Side-chain swaps in a minibinder against a NUDIX hydrolase

The target was a NUDIX hydrolase from Herpetosiphon.

Target sequence: MATLRHTRYQVAIMDHDCLLLIRFASATTTFWLLPGGGREPDESENDCLIREAWEELGVRIVVEGLILHQQDQPDQTYQAFKTYRCRIIEGTPQPGYETINPNDPSAGIVEVGWVDLTAPETWPALIVNNLYTFKLLQQLRQSLGYV

Starting binder sequence: GPSYPMRRFIKKQLFPVGILKNMLVHNAGEMSDEKYEEVKEQYEALVEEAREIAEDNDGEDLLEELEEITQ

The two are predicted to dock like this:
Amino acid sequence: MATLRHTRYQVAIMDHDCLLLIRFASATTTFWLLPGGGREPDESENDCLIREAWEELGVRIVVEGLILHQQDQPDQTYQAFKTYRCRIIEGTPQPGYETINPNDPSAGIVEVGWVDLTAPETWPALIVNNLYTFKLLQQLRQSLGYV
Amino acid sequence: GPSYPMRRFIKKQLFPVGILKNMLVHNAGEMSDEKYEEVKEQYEALVEEAREIAEDNDGEDLLEELEEITQ
Repeated sequence: MATLRHTRYQVAIMDHDCLLLIRFASATTTFWLLPGGGREPDESENDCLIREAWEELGVRIVVEGLILHQQDQPDQTYQAFKTYRCRIIEGTPQPGYETINPNDPSAGIVEVGWVDLTAPETWPALIVNNLYTFKLLQQLRQSLGYV
Repeated sequence: GPSYPMRRFIKKQLFPVGILKNMLVHNAGEMSDEKYEEVKEQYEALVEEAREIAEDNDGEDLLEELEEITQ
């Protein structure tokens, strides 16, 4: 019997045409992804997004609306993904201190960055060569009306 | 078990492991042989790293989640 996996709730913060991403790093690998995670017990979707933005970015947000729901594409961790357009109401995004390995500050969520959704030719090789992130960004461009 | 901040850190490793595994299982045909081997090496190294961190911090439930992802 397959184990049920939860939904990943993802935060899409835009500044003009640029989308906010976080960079995960380990000793051997790194890639960019959307901020997010799974709900804790008794947590609403809205509260999950707010908590994840605080933990990973150190910002307070308001949730504006669902922009992408990937229900038919489970991965090894989550069975569904929900991406919400969000807006920062307080703070400047930077890696949250609780998301870095306390024994190795070069590991964890180590960087915050922006990608221009109008100009995929400007995206760094690290994003373009990562099939997960590249495909997610193209789906978001479609959902947000850039294609 | 691990402290709450360490538990949060360990859990954030599981999704990257899942991403790399998903690429190997579902996107092999979209990669050159060289890229596939690169991703496989990254995946194996990340799994070893995540396992070691969880073991060092009494993360038995997180080890079980990691094993499920890597089957």

All structures and binding effects described here were predicted by computation, and none was measured.

Trial 1 made the swaps K35M and L46I in the binder's second helix and I69F in its third. Leu46 had rested against target Phe24, while Lys35 and Ile69 only grazed the target. The result was a much poorer predicted binder. Ile46 added target Thr29 and Phe69 reached target Gln79, but binder Phe15 lost target Tyr78, Phe81 and Tyr132. Leaving that aromatic cluster probably outweighed the gains.

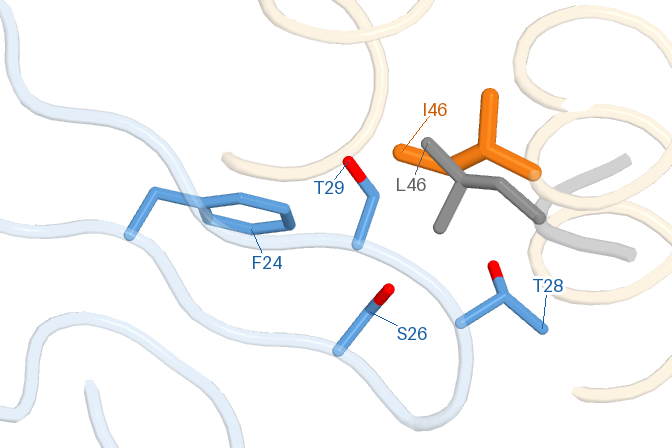
L46I near target Phe24 and Thr29, with the old side chain gray, the new one orange and target residues blue. The close-ups each come from a single predicted structure, whose polar contacts are dashed; the discussion ignores those that don't recur across predictions.

Trial 2 combined L46I with E30Y in the first helix and E49D in the second. Glu30 had formed a salt bridge with target Lys135, and Glu49 a hydrogen bond to the backbone of target Ala27. Predicted affinity fell sharply. Both links disappeared, as tyrosine carries no charge and aspartate has less reach. Binder Phe15 again lost target Tyr132, so the shared isoleucine was a suspect, though never tested alone.

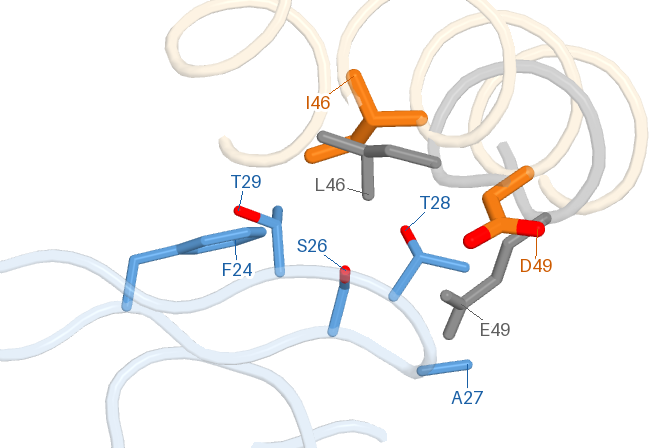
L46I and E49D beside target Phe24, Ala27 and Thr29.

Trial 3 placed R8A, K21Q and N22S in the first helix. Binder Arg8 had paired with target Glu40, Glu52 and Glu55, close to target Arg51; the other two made little contact. Predicted binding was essentially unchanged. Ala8 touched target Glu98, Gln21 met target Gln76, and binder Lys11 took over target Glu40, perhaps offsetting the lost salt bridges.

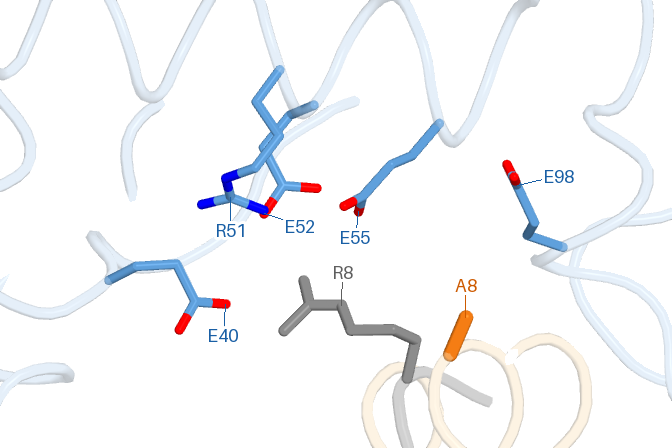
R8A among target Glu40, Arg51, Glu52, Glu55 and Glu98.

Trial 4 changed the same arginine with R8K and added G59A at a loop residue without steady target contact. The pair was computed to be favorable and became the best design so far. Lys8 kept only the bridge to target Glu55, Ala59 stayed clear of the target, and binder Phe9 gained target Ala107. These contacts did not readily explain the improvement.

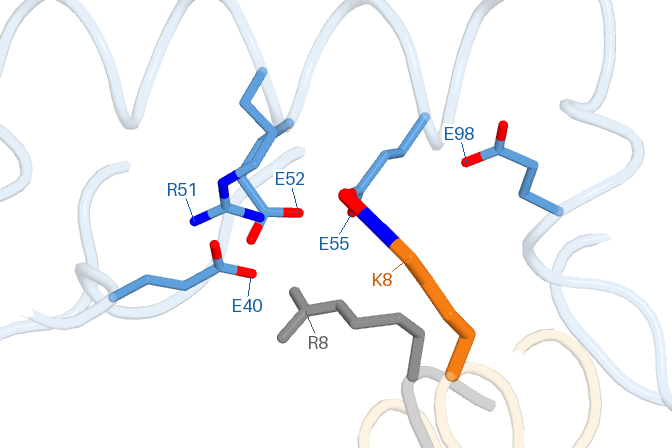
R8K with target Glu40, Arg51, Glu52 and Glu55.

Trial 5 introduced F15M and L20K in the first helix. Phe15 had nestled among target Arg8, Leu33, Tyr78, Phe81 and Tyr132, and Leu20 against target Phe31. The swaps were predicted to impair binding severely, and the complex could not be modelled reliably. A flexible methionine and a charged lysine may have suited this largely nonpolar surface badly, but no new contacts could be trusted.

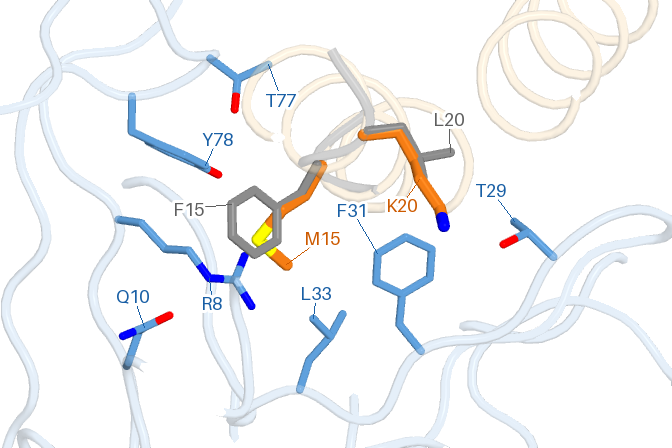
F15M and L20K, laid onto the earlier design's pose, near target Arg8, Phe31, Leu33 and Tyr78.

In trial 6, G18N and E49H replaced a first-helix glycine that brushed target Thr77 and a glutamate now only skimming target Ser26 to Thr28. Predicted affinity held level. Asn18 hydrogen-bonded to target Thr77, His49 found no steady partner, and binder Phe15 lost target Tyr132, so gains and losses may have cancelled.

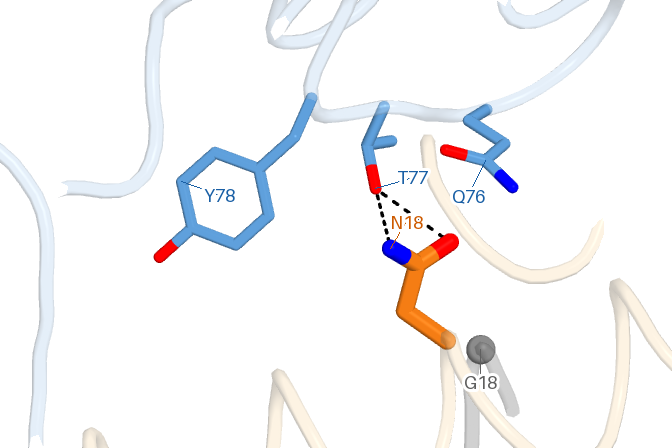
G18N beside target Gln76, Thr77 and Tyr78.

Trial 7 paired K8A with E65V in the third helix. Lys8 had formed a salt bridge with target Glu55, and Glu65 with target Arg5. This was a poorer predicted binder. Ala8 hardly reached the target, and Val65 lay against target Leu4 and Arg5. Since alanine at position 8 was tolerated in trial 3, the cost may have come from Val65, or from losing both bridges with lysine as the stronger baseline.

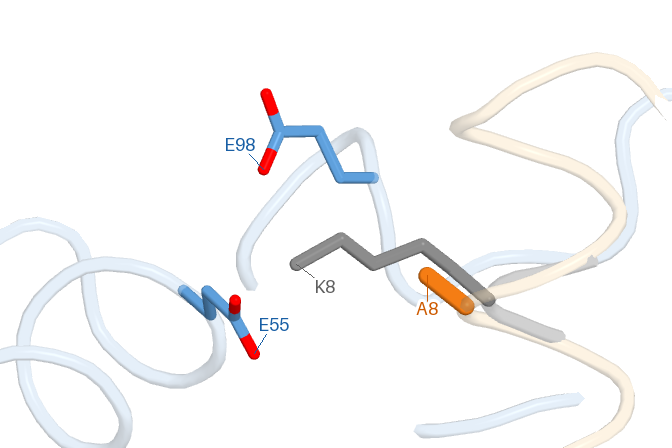
K8A near target Glu55 and Glu98.

Trial 8 brought Y4R and P16K into the first helix, where Tyr4 had grazed target Glu55 and Pro16 had leaned on target Phe24. Predicted affinity rose, and this became the best design so far. Arg4 paired with target Glu40 and Glu55, and binder Lys8 with target Glu52. Lys16 lay along target Phe24 and Phe31 and hydrogen-bonded to target Thr29. Added charge facing the acidic patch plausibly helped, as might removing a proline from a helix.

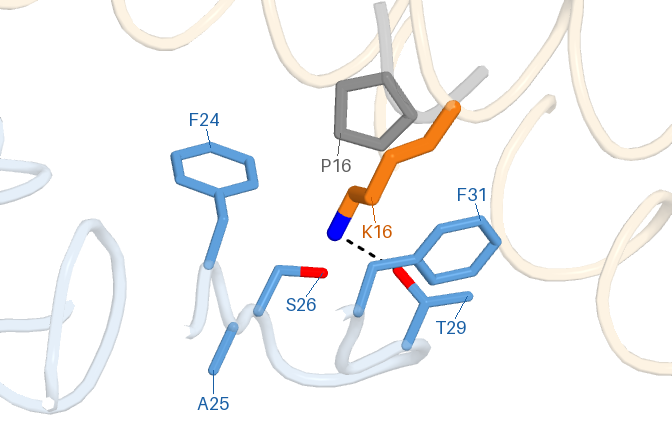
P16K with target Phe24, Thr29 and Phe31.

Trial 9 made K11N, F15L and M23D along the same helix. Lys11 had sat near the like-charged target Arg5, Phe15 in the aromatic cluster, and Met23 against target Leu131 and Tyr132. The trio was predicted to improve binding and was carried forward. Asn11 hydrogen-bonded to target Arg5, Leu15 kept target Arg8, Tyr78 and Phe81, and Asp23 kept target Leu131. Trading repulsion for a hydrogen bond was a likely contributor, though no swap was isolated.

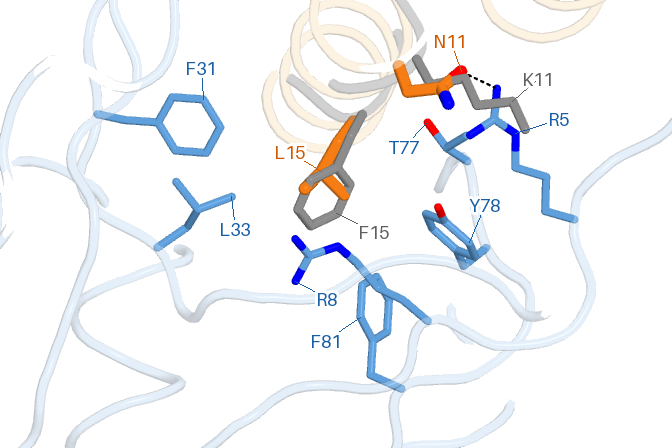
F15L and K11N with target Arg5, Arg8, Tyr78 and Phe81.

Trial 10 combined P5F, K12D and K35N. In the first helix, Pro5 had brushed target Ile100, and Lys12 had paired with target Glu56 while touching target Phe24 and Ile109. Lys35 had hydrogen-bonded to the backbone of target Asn129. The set was computed to be strongly unfavorable. Phe5 gained a backbone bond to target Thr99, but Asn35 lost its bond, Asp12 faced target Glu98, and binder Lys8 lost target Glu56. Reversing a charge amid glutamates was probably the main cost.

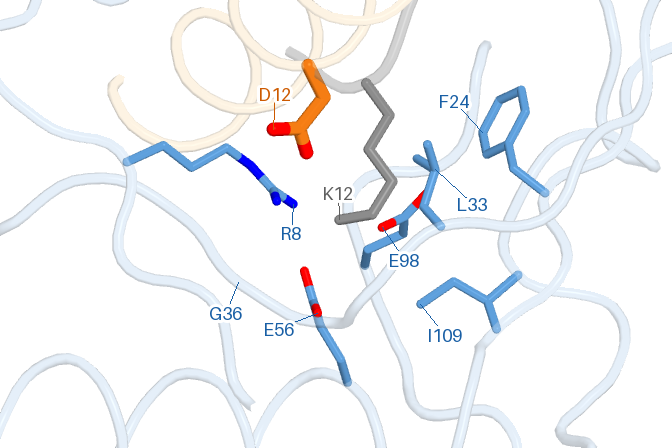
K12D among target Phe24, Glu56, Glu98 and Ile109.

Trial 11 tested K8T and D23M. Lys8 by now bridged to target Glu52, Glu55 and Glu56, and Asp23 touched target Leu131. Predicted affinity fell steeply. Met23 kept that contact, whereas the short, neutral Thr8 only grazed target Glu56. Position 8 may have mattered more in this arrangement than in trial 3, although restoring methionine could also have contributed.

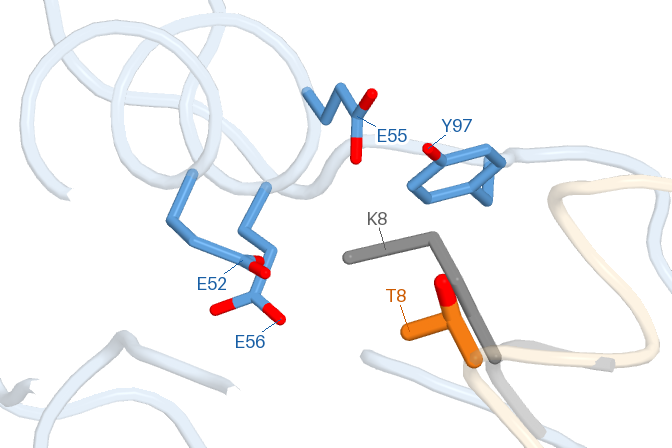
K8T facing target Glu52, Glu55 and Glu56.

Trial 12 made K35R, at the lysine bonded to target Asn129, and E64D, at a third-helix glutamate that touched target Met1 and hydrogen-bonded to the backbone of target Ala2. The swaps were computed to be neutral. Arg35 preserved its bond, while Asp64 lost contact, suggesting that the target's N-terminus contributed little.

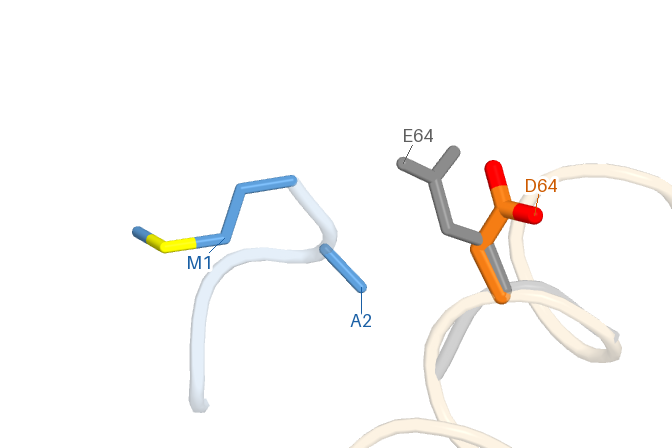
E64D near target Met1 and Ala2.

Trial 13 put M6I, L14V and E30R into the first helix. Met6 had skimmed target Ile100, Leu14 had bonded through its backbone to target Thr77, and Glu30 had paired with target Lys135. Predicted binding scarcely moved. Ile6 and Val14 nestled against those same partners, Arg30 had none, and binder Lys12 gained a bridge to target Glu98. The link to target Lys135 seemed replaceable.

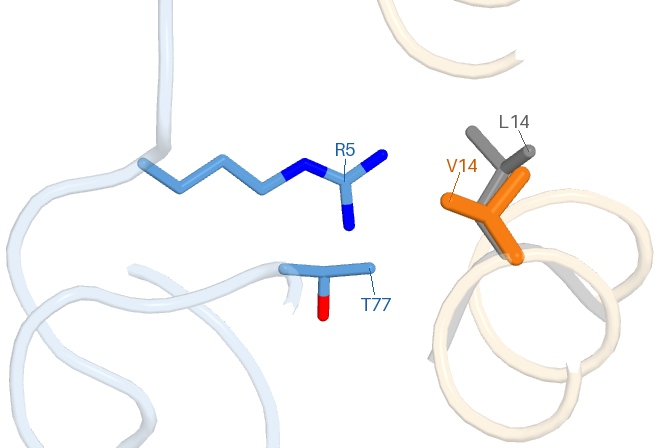
L14V beside target Arg5 and Thr77.

Trial 14 applied L14Q and E64N to the residues bonded to target Thr77 and Ala2, respectively. The variant was a comparable predicted binder. Gln14 kept the backbone bond, which needs no particular side chain, and Asn64 let go of the target, again at no apparent cost.

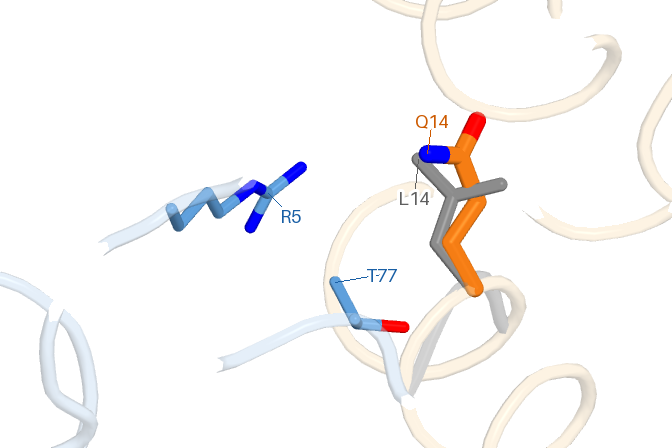
L14Q beside target Arg5 and Thr77.

Trial 15 made F9W and K21L in the first helix. Phe9 had fitted among target Phe24, Ser26, Ile100, Ala107 and Gly108, and Lys21 had touched target Asp75. The pair was predicted to impair binding. Trp9 kept target Phe24 and Ala107 and reached target Asn101 but lost the rest, while Leu21 stayed against target Asp75. The larger ring may have fitted less well, and leucine offered the aspartate no complementary charge.

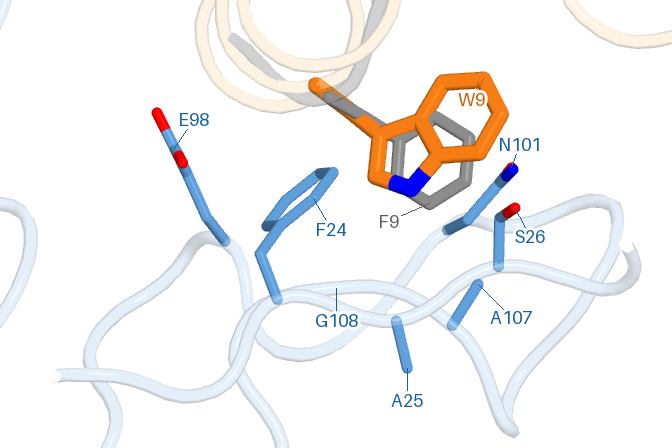
F9W among target Phe24, Ser26, Asn101, Ala107 and Gly108.

In trial 16, V25K changed a first-helix residue grazing target Asp75, and A45H a second-helix residue resting on target Thr28. Predicted affinity stayed about the same. His45 kept its contact and Lys25 formed a salt bridge with target Asp75, perhaps too exposed to water to add much.

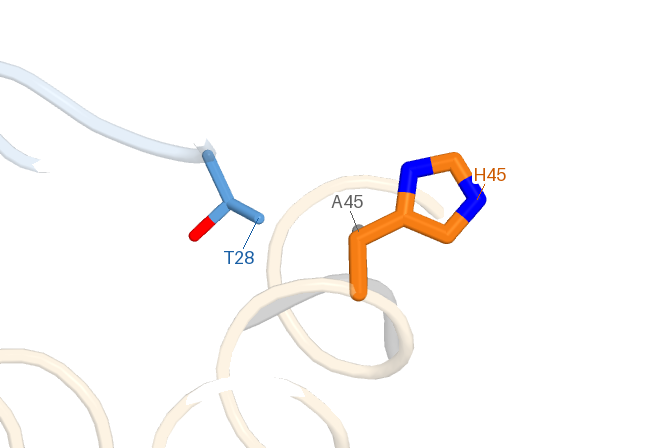
A45H against target Thr28.

Trial 17 introduced I19M and L46V, where first-helix Ile19 had touched target Tyr132 and Leu46 target Thr29. The changes were computed to have little effect. Both contacts survived and Met19 added target Phe31, suggesting some freedom among nonpolar side chains. Tolerance of valine also argued against blaming branching alone for the earlier Ile46 results.

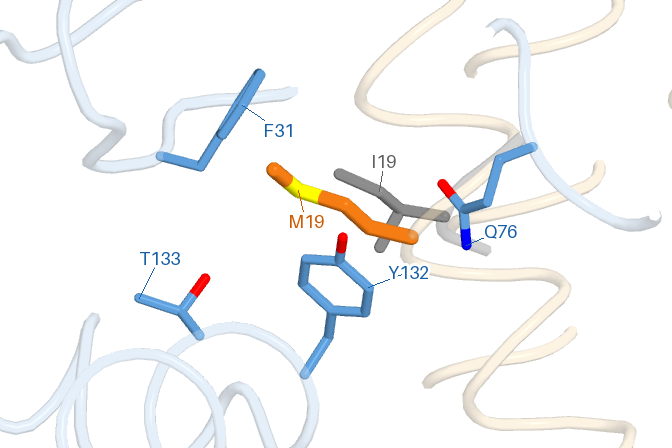
I19M between target Phe31 and Tyr132.

Trial 18 combined L15Q and I19V. Leu15 had lain against target Arg8, Tyr78 and Phe81, and Ile19 against target Tyr132. This was a far poorer predicted binder, and its pose shifted. Gln15 moved to target Gly37, Val19 touched target Arg8, Phe31 and Tyr132, and binder Arg4 lost its salt bridges. A polar amide in the aromatic cluster probably unseated the helix.

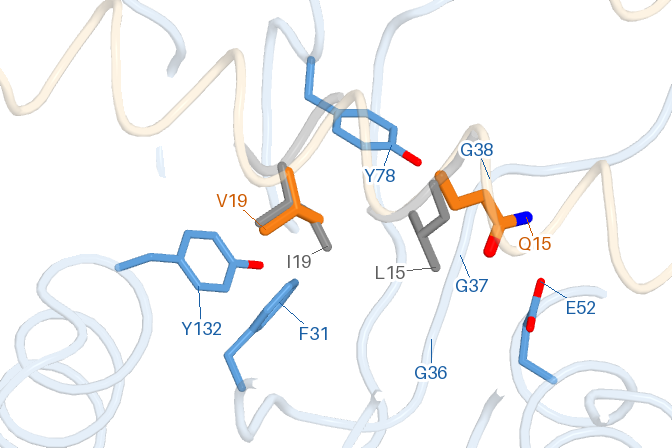
L15Q and I19V, with the old binder laid onto the new pose, near target Phe31, Gly37, Tyr78 and Tyr132.

The best design overall came from trial 9 and carried Y4R, R8K, K11N, F15L, P16K, M23D and G59A. It was a far better predicted binder than the start, with a confidently modelled interface.

Final binder sequence: GPSRPMRKFINKQLLKVGILKNDLVHNAGEMSDEKYEEVKEQYEALVEEAREIAEDNDAEDLLEELEEITQ

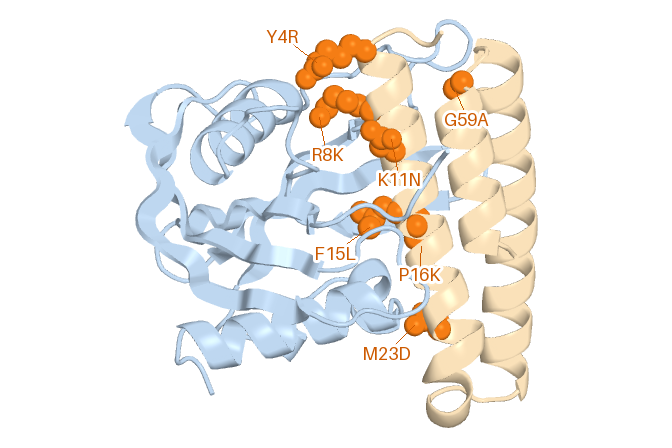
The final complex, with the target pale blue, the binder pale orange and side chains that differ from the start as orange spheres.

For this target, the predictions favored an interface carried mainly by the binder's first helix, though swaps tested in groups left individual credit uncertain. They favored long, positive side chains at binder positions 4, 8 and 12, facing target Glu40, Glu52, Glu55 and Glu56, and a neutral hydrogen-bonding residue at 11, beside target Arg5. Nonpolar packing was best served by phenylalanine at 9 against target Phe24, leucine or phenylalanine at 15 against target Tyr78 and Phe81, and isoleucine or methionine at 19 against target Tyr132, with lysine at 16 lying along target Phe31. Binder positions 14 and 64 appeared permissive. The predictions argued against aspartate at 12, threonine at 8, glutamine or methionine at 15, tryptophan at 9 and isoleucine at 46, and gave little reward for extra contacts at the rim.